Target, a LexA family protein from Streptomyces: MRQNSNKISTGVTANHRVEYLTSRQEEILRYIRLAITDQGDAPTVAEIAEQVGLRPSSVHYQLCELETKGAIVRAPGRARGIRLT

Starting design, a 93-residue minibinder: SEEDEEELEEFQRRLARAMLKYLKKKGIKEPTFEELKKVFLKFSPKFAKKEKNPVVLEYLGRIIKEFGPSYYEFLKELLEEVEEEVKAEEKNQ

The site centers on a target helix running from Pro56 to Thr68, which presents Ser57, Ser58, His60, Tyr61, Cys64 and Glu65. Around it lie the target's Arg24, Arg55, Arg74 and Pro76. Every structure here, and every gain, loss or tie, is estimated by computation rather than measured. Each mutant carries swaps in the binder and is compared with its parent, the best design so far.

## Mutant 1: R62D and L78F

Binder Arg62 forms a salt bridge with target Glu65 and a hydrogen bond to Thr68, while binder Leu78 rests against target Ser57. What do R62D and L78F do?

Prediction: The mutant scores far below the parent, with no reliable placement on the target. Aspartate probably repels Glu65, though the bulkier phenylalanine may share the blame.

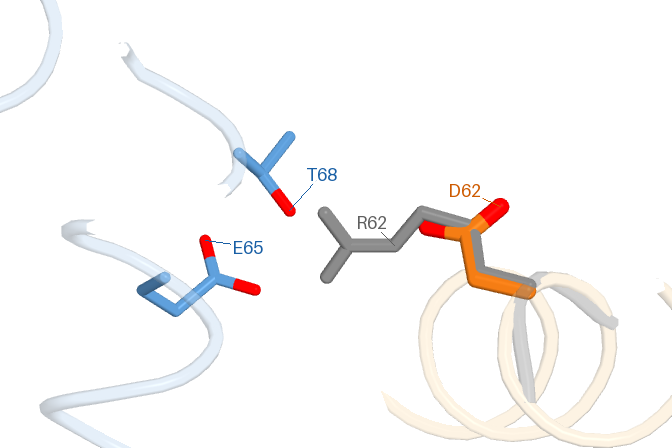
R62D overlaid on the parent's pose near target Glu65 and Thr68, with the old side chain gray, the new one orange and target residues blue. Throughout, dashed lines are the polar contacts of just the one model drawn; a bond that most other predictions lack is treated as absent in the text.

## Mutant 2: Y59L and R62L

In binder helix 3, Tyr59 lies against target Tyr61, and Arg62 engages target Glu65 and Thr68. How do Y59L and R62L fare?

Prediction: The calculation strongly disfavors them and settles on no convincing complex. Leucine cannot make a salt bridge, so losing Arg62 is again a plausible cause, although neither swap is tested alone.

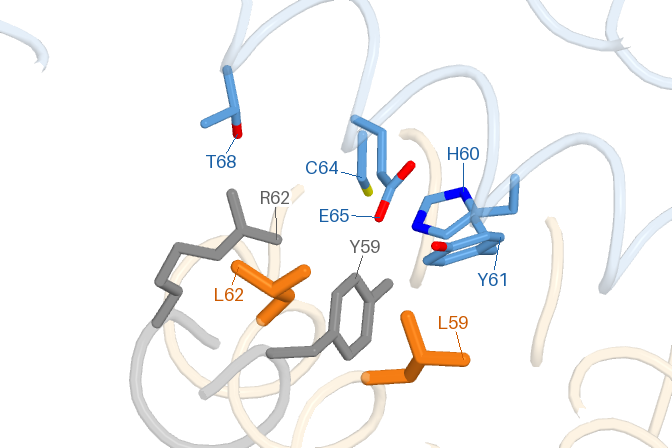
Y59L and R62L near target Tyr61, Glu65 and Thr68.

## Mutant 3: Y71T and E77V

In binder helix 4, Tyr71 has no steady target contact, and Glu77 touches target Pro56. What follows from Y71T and E77V?

Prediction: This mutant is far more likely to bind, by the model, and becomes the parent. Val77 nestles against target Pro56, Ser57 and His60, while Thr71 only grazes Cys64. A compact nonpolar side chain probably suits this patch better than a charged one, but removing the tyrosine may also help.

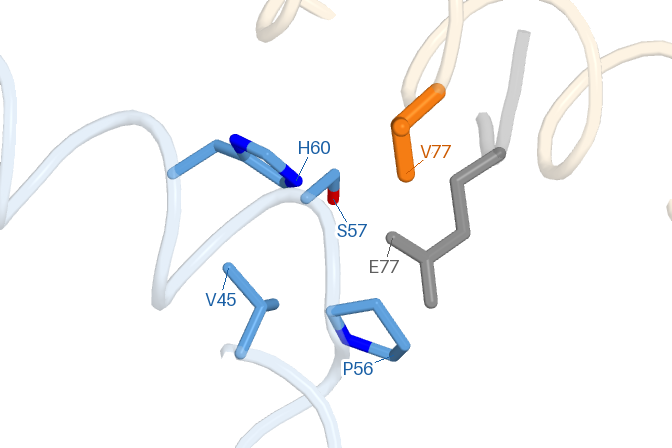
E77V among target Val45, Pro56, Ser57 and His60.

## Mutant 4: R13K and L78F

Binder Arg13 lies against target Arg55, despite their like charges, and hydrogen-bonds to target Ser57, which binder Leu78 also touches. What is the effect of R13K with L78F?

Prediction: The pair scores far below the parent, and its position on the target is uncertain. L78F has now appeared in two such mutants, suggesting that its ring crowds Ser57. Lysine may also miss the arginine's hydrogen bond.

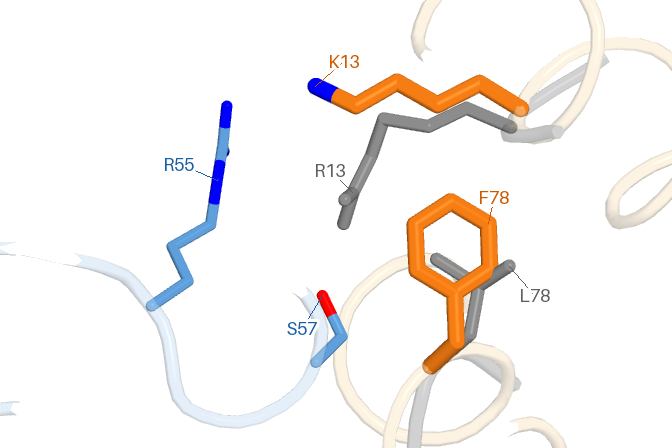
R13K and L78F overlaid on the parent's pose beside target Arg55 and Ser57.

## Mutant 5: E5R and F74M

In the current parent, Glu5 touches target Thr22, and Phe74 spans target Ser57, His60 and Tyr61. Where do E5R and F74M leave the design?

Prediction: It is much less likely to bind, by the model. Arg5 just brushes target Gln62, and Met74 keeps only His60. Thinner packing along the target helix could explain the drop, as could the charge reversal at binder position 5.

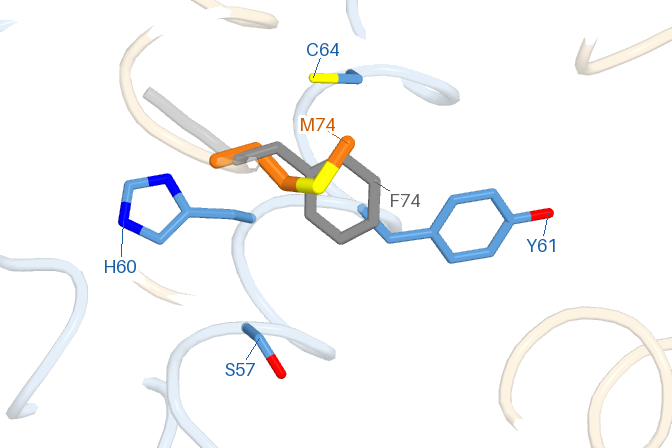
F74M facing target Ser57, His60, Tyr61 and Cys64.

## Mutant 6: E5D and E81D

Binder Glu5 meets target Thr22. Binder Glu81 sits against target Arg55 and Ser57, hydrogen-bonding to the serine's backbone and side chain. What happens when E5D and E81D shorten both?

Prediction: The mutant is heavily disfavored by the calculation. Asp5 hydrogen-bonds to target Tyr61, and Asp81 keeps only the bond to Ser57's side chain. Binder Glu9 also loses its salt bridge with Arg55, and binder Arg13 its bond to Ser57. Since charge is unchanged, this network probably depends on reach.

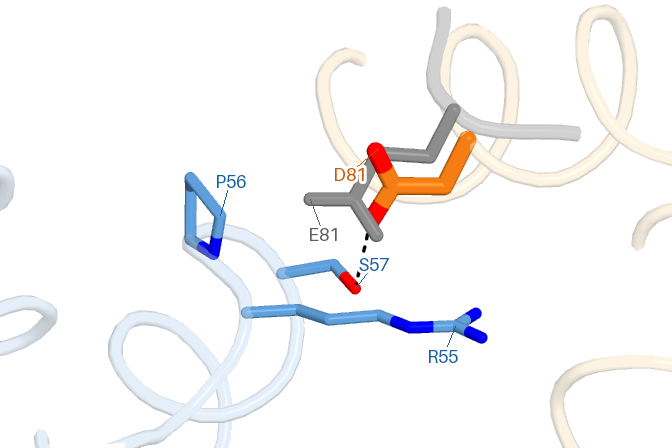
E81D beside target Arg55, Pro56 and Ser57.

## Mutant 7: E5S and Q12R

In binder helix 1, Glu5 contacts target Thr22, while Gln12 scarcely reaches target Tyr61. How do E5S and Q12R compare with the parent?

Prediction: They score far below it. Arg12 now lies against Tyr61, but Ser5 has no stable partner. Removing an acid and adding a base may be costly near the target's arginines.

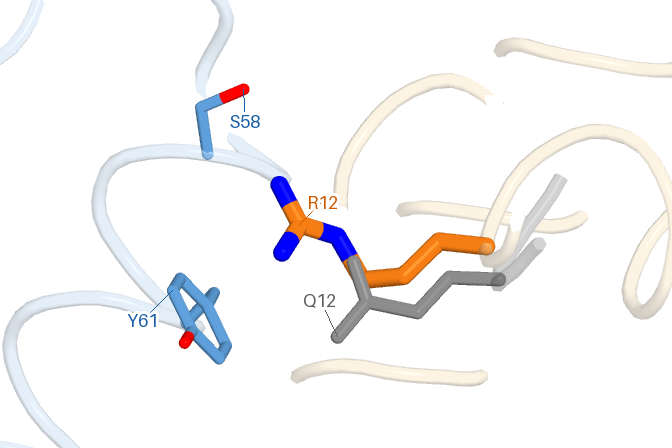
Q12R near target Ser58 and Tyr61.

## Mutant 8: R62N and V77Q

Binder Arg62 pairs with target Glu65, and binder Val77 covers target Pro56, Ser57 and His60. What comes of R62N and V77Q?

Prediction: By the model, binding becomes much less likely. Gln77 keeps the valine's neighbors, but Asn62 loses touch with the target, and the contacts from binder Glu9 and Glu81 to target Arg55 disappear. Lost salt bridges are a likely cause, perhaps compounded by a polar group at position 77.

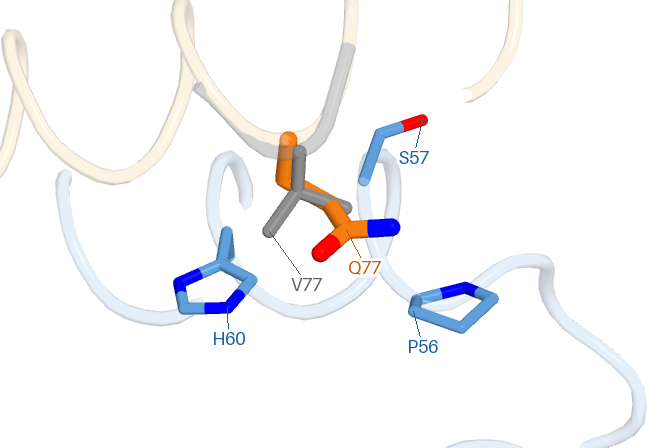
V77Q against target Pro56, Ser57 and His60.

## Mutant 9: T32S and L36A

Binder Thr32, in a loop, and Leu36, in helix 2, make no lasting contact with the target. What do T32S and L36A change?

Prediction: The mutant scores far below the parent. Neither new residue engages the target, so the contacts do not explain this. The smaller side chains might support the binder's own fold less well.

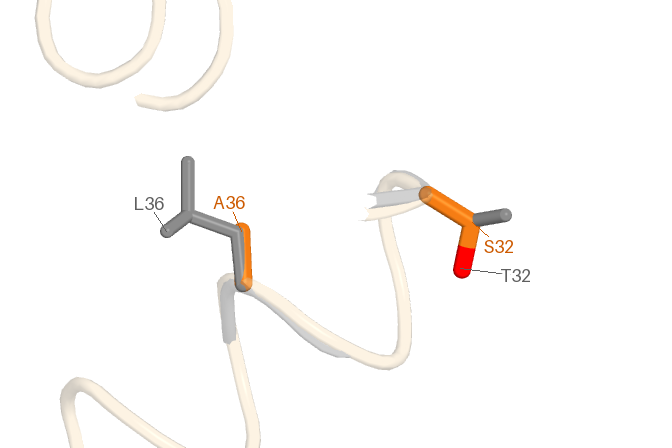
T32S and L36A, with no target residue close enough to be drawn.

## Mutant 10: L8G and P69D

Binder Leu8 leans on target Tyr61, and binder Pro69 on target Pro76. How does the design respond to L8G and P69D?

Prediction: The calculation disfavors it by a wide margin. Asp69 still meets Pro76, but Gly8 loses Tyr61. Glycine removes nonpolar surface and may loosen helix 1, while aspartate may be a poor match for a proline ring.

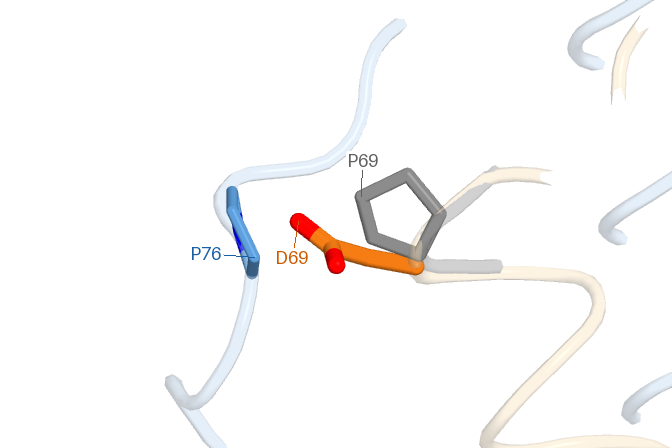
P69D next to target Pro76.

## Mutant 11: E5T and V77F

Binder Glu5 touches target Thr22, and binder Val77 fits against target Pro56, Ser57 and His60. What results from E5T and V77F?

Prediction: This mutant is far less likely to bind, by the model, which finds no dependable docking arrangement. Phenylalanine may be too large for the valine's space, though the swap at position 5 could contribute.

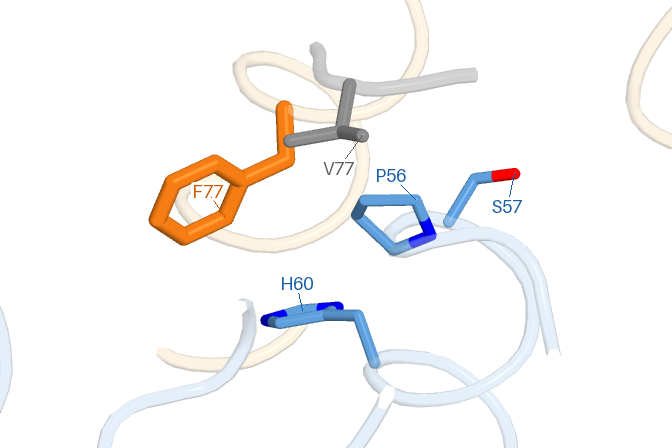
V77F beside target Pro56, Ser57 and His60.

## Mutant 12: R13K and E81Y

Binder Arg13 and Glu81 both touch target Arg55 and hydrogen-bond to target Ser57. How does R13K fare alongside E81Y?

Prediction: Together they score far below the parent, leaving the complex poorly defined. Tyrosine is bulky and uncharged, so it probably cannot reproduce the glutamate's fit beside Arg55 and Ser57.

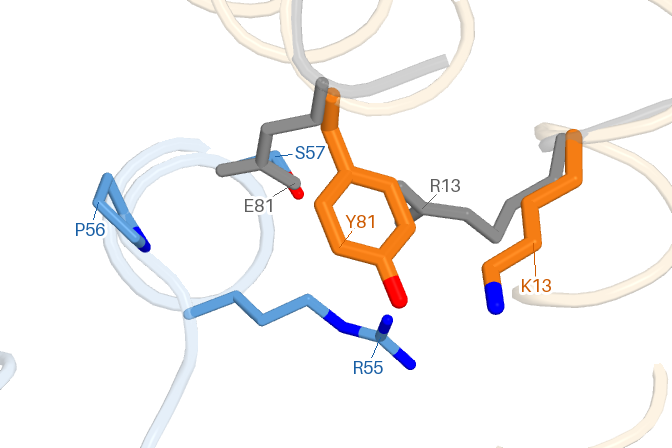
E81Y and R13K overlaid on the parent's pose near target Arg55, Pro56 and Ser57.

## Mutant 13: Y59A and E66N

In binder helix 3, Tyr59 rests on target Tyr61, while Glu66 has no consistent target partner. What do Y59A and E66N bring?

Prediction: The calculation favors the mutant, which becomes the parent. Ala59 hardly touches Tyr61, but binder Ile63 now packs there. Asn66 meets target Thr68, and binder Glu5 gains a salt bridge with target Arg24. Removing the ring may let the helices settle differently, and removing an acid may ease repulsion near target Glu65. Either swap could be responsible.

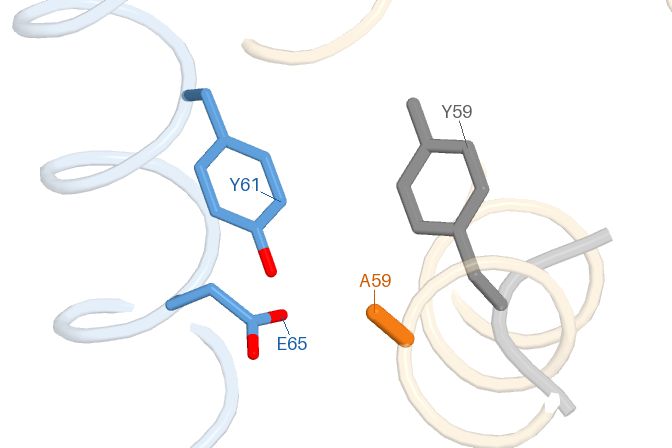
Y59A near target Tyr61 and Glu65.

## Mutant 14: R13K and F74L

Binder Arg13 contacts target Arg55 and Ser57, and binder Phe74 covers target Ser57, His60 and Tyr61. Where do R13K and F74L rank?

Prediction: They score about level with the parent, which is kept. Leu74 retains the ring's partners and adds target Cys64, while Lys13 stays near Arg55 but loses its packing and hydrogen bond. Binder Ala59 closes on Tyr61, and binder Asn66 leaves target Thr68. Neither an aromatic ring at 74 nor arginine at 13 appears essential here.

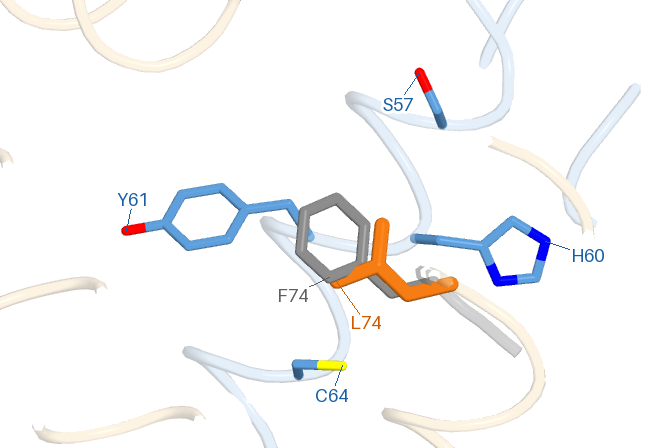
F74L among target Ser57, His60, Tyr61 and Cys64.

## Mutant 15: E58F and T71A

Binder Glu58 has no regular target contact, and binder Thr71 skims target Cys64. What is the effect of E58F and T71A?

Prediction: The calculation has no clear preference, so the parent stays. Phe58 finds no steady partner, and Ala71 still only skims Cys64. New contacts appear elsewhere, including a salt bridge from binder Glu73 to target Arg74, without a net gain. Both swapped positions seem peripheral.

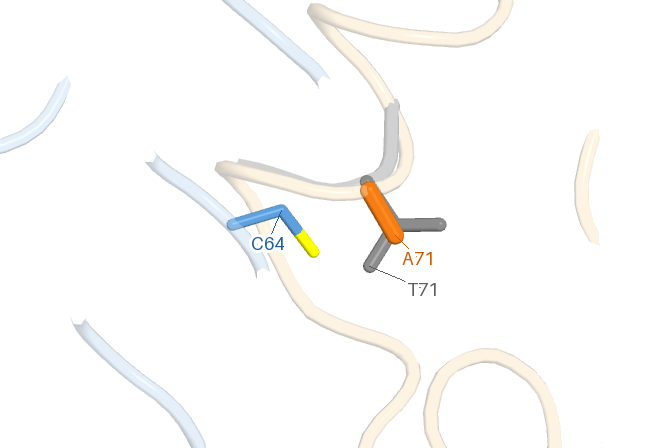
T71A near target Cys64.

## Mutant 16: E73R and F74L

Binder Glu73 and Phe74 both lie against target His60, with Phe74 also touching Ser57 and Tyr61. How do E73R and F74L fare?

Prediction: By the model, the mutant is about as likely to bind as the parent, and it is not carried forward. Arg73 keeps His60, and Leu74 again adds target Cys64. Binder Ala59 gains packing on Tyr61 as binder Asn66 loses target Thr68. The sign of the charge at position 73 seems to matter little.

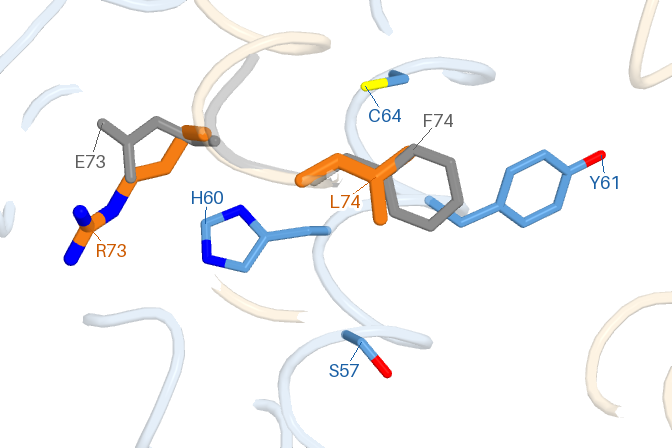
F74L and E73R near target Ser57, His60, Tyr61 and Cys64.

## The overall picture

The best design carries Y59A, E66N, Y71T and E77V. It scores far above the start, and its interface is predicted with confidence.

Its sequence: SEEDEEELEEFQRRLARAMLKYLKKKGIKEPTFEELKKVFLKFSPKFAKKEKNPVVLEALGRIIKNFGPSTYEFLKVLLEEVEEEVKAEEKNQ

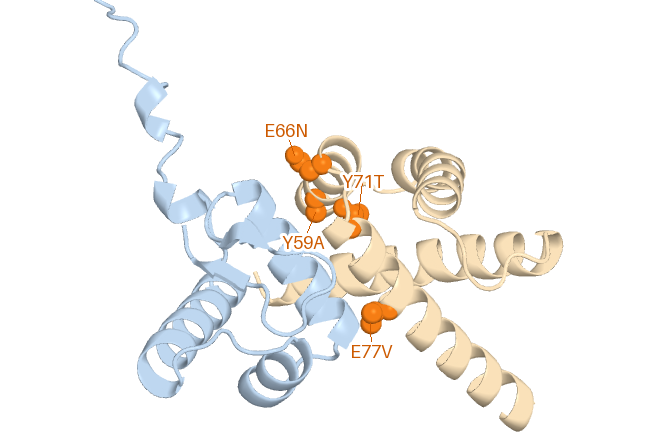
The whole final complex, with the target pale blue, the binder pale orange and side chains that differ from the start as orange spheres.

The predictions favor nonpolar packing along the target helix: valine at binder position 77 against Pro56, Ser57 and His60, phenylalanine or leucine at 74, leucine at 78, and binder Leu8 and Ile63 against target Tyr61. They also favor smaller side chains at binder positions 59 and 71 and a neutral asparagine at 66, though all swaps come in pairs, so individual preferences are inferred.

Around this core, the calculation favors long, complementary charged side chains: binder Arg62 for target Glu65, binder Glu5 for target Arg24, and binder Glu81 and Glu85 beside target Arg55, with Glu81 also hydrogen-bonding to Ser57. It disfavors mutants that replace binder Arg62, shorten Glu5 or Glu81, put aromatic rings at 77, 78 or 81, or trim Leu8. Even trimming binder Thr32 and Leu36 together, away from the interface, is predicted to be costly.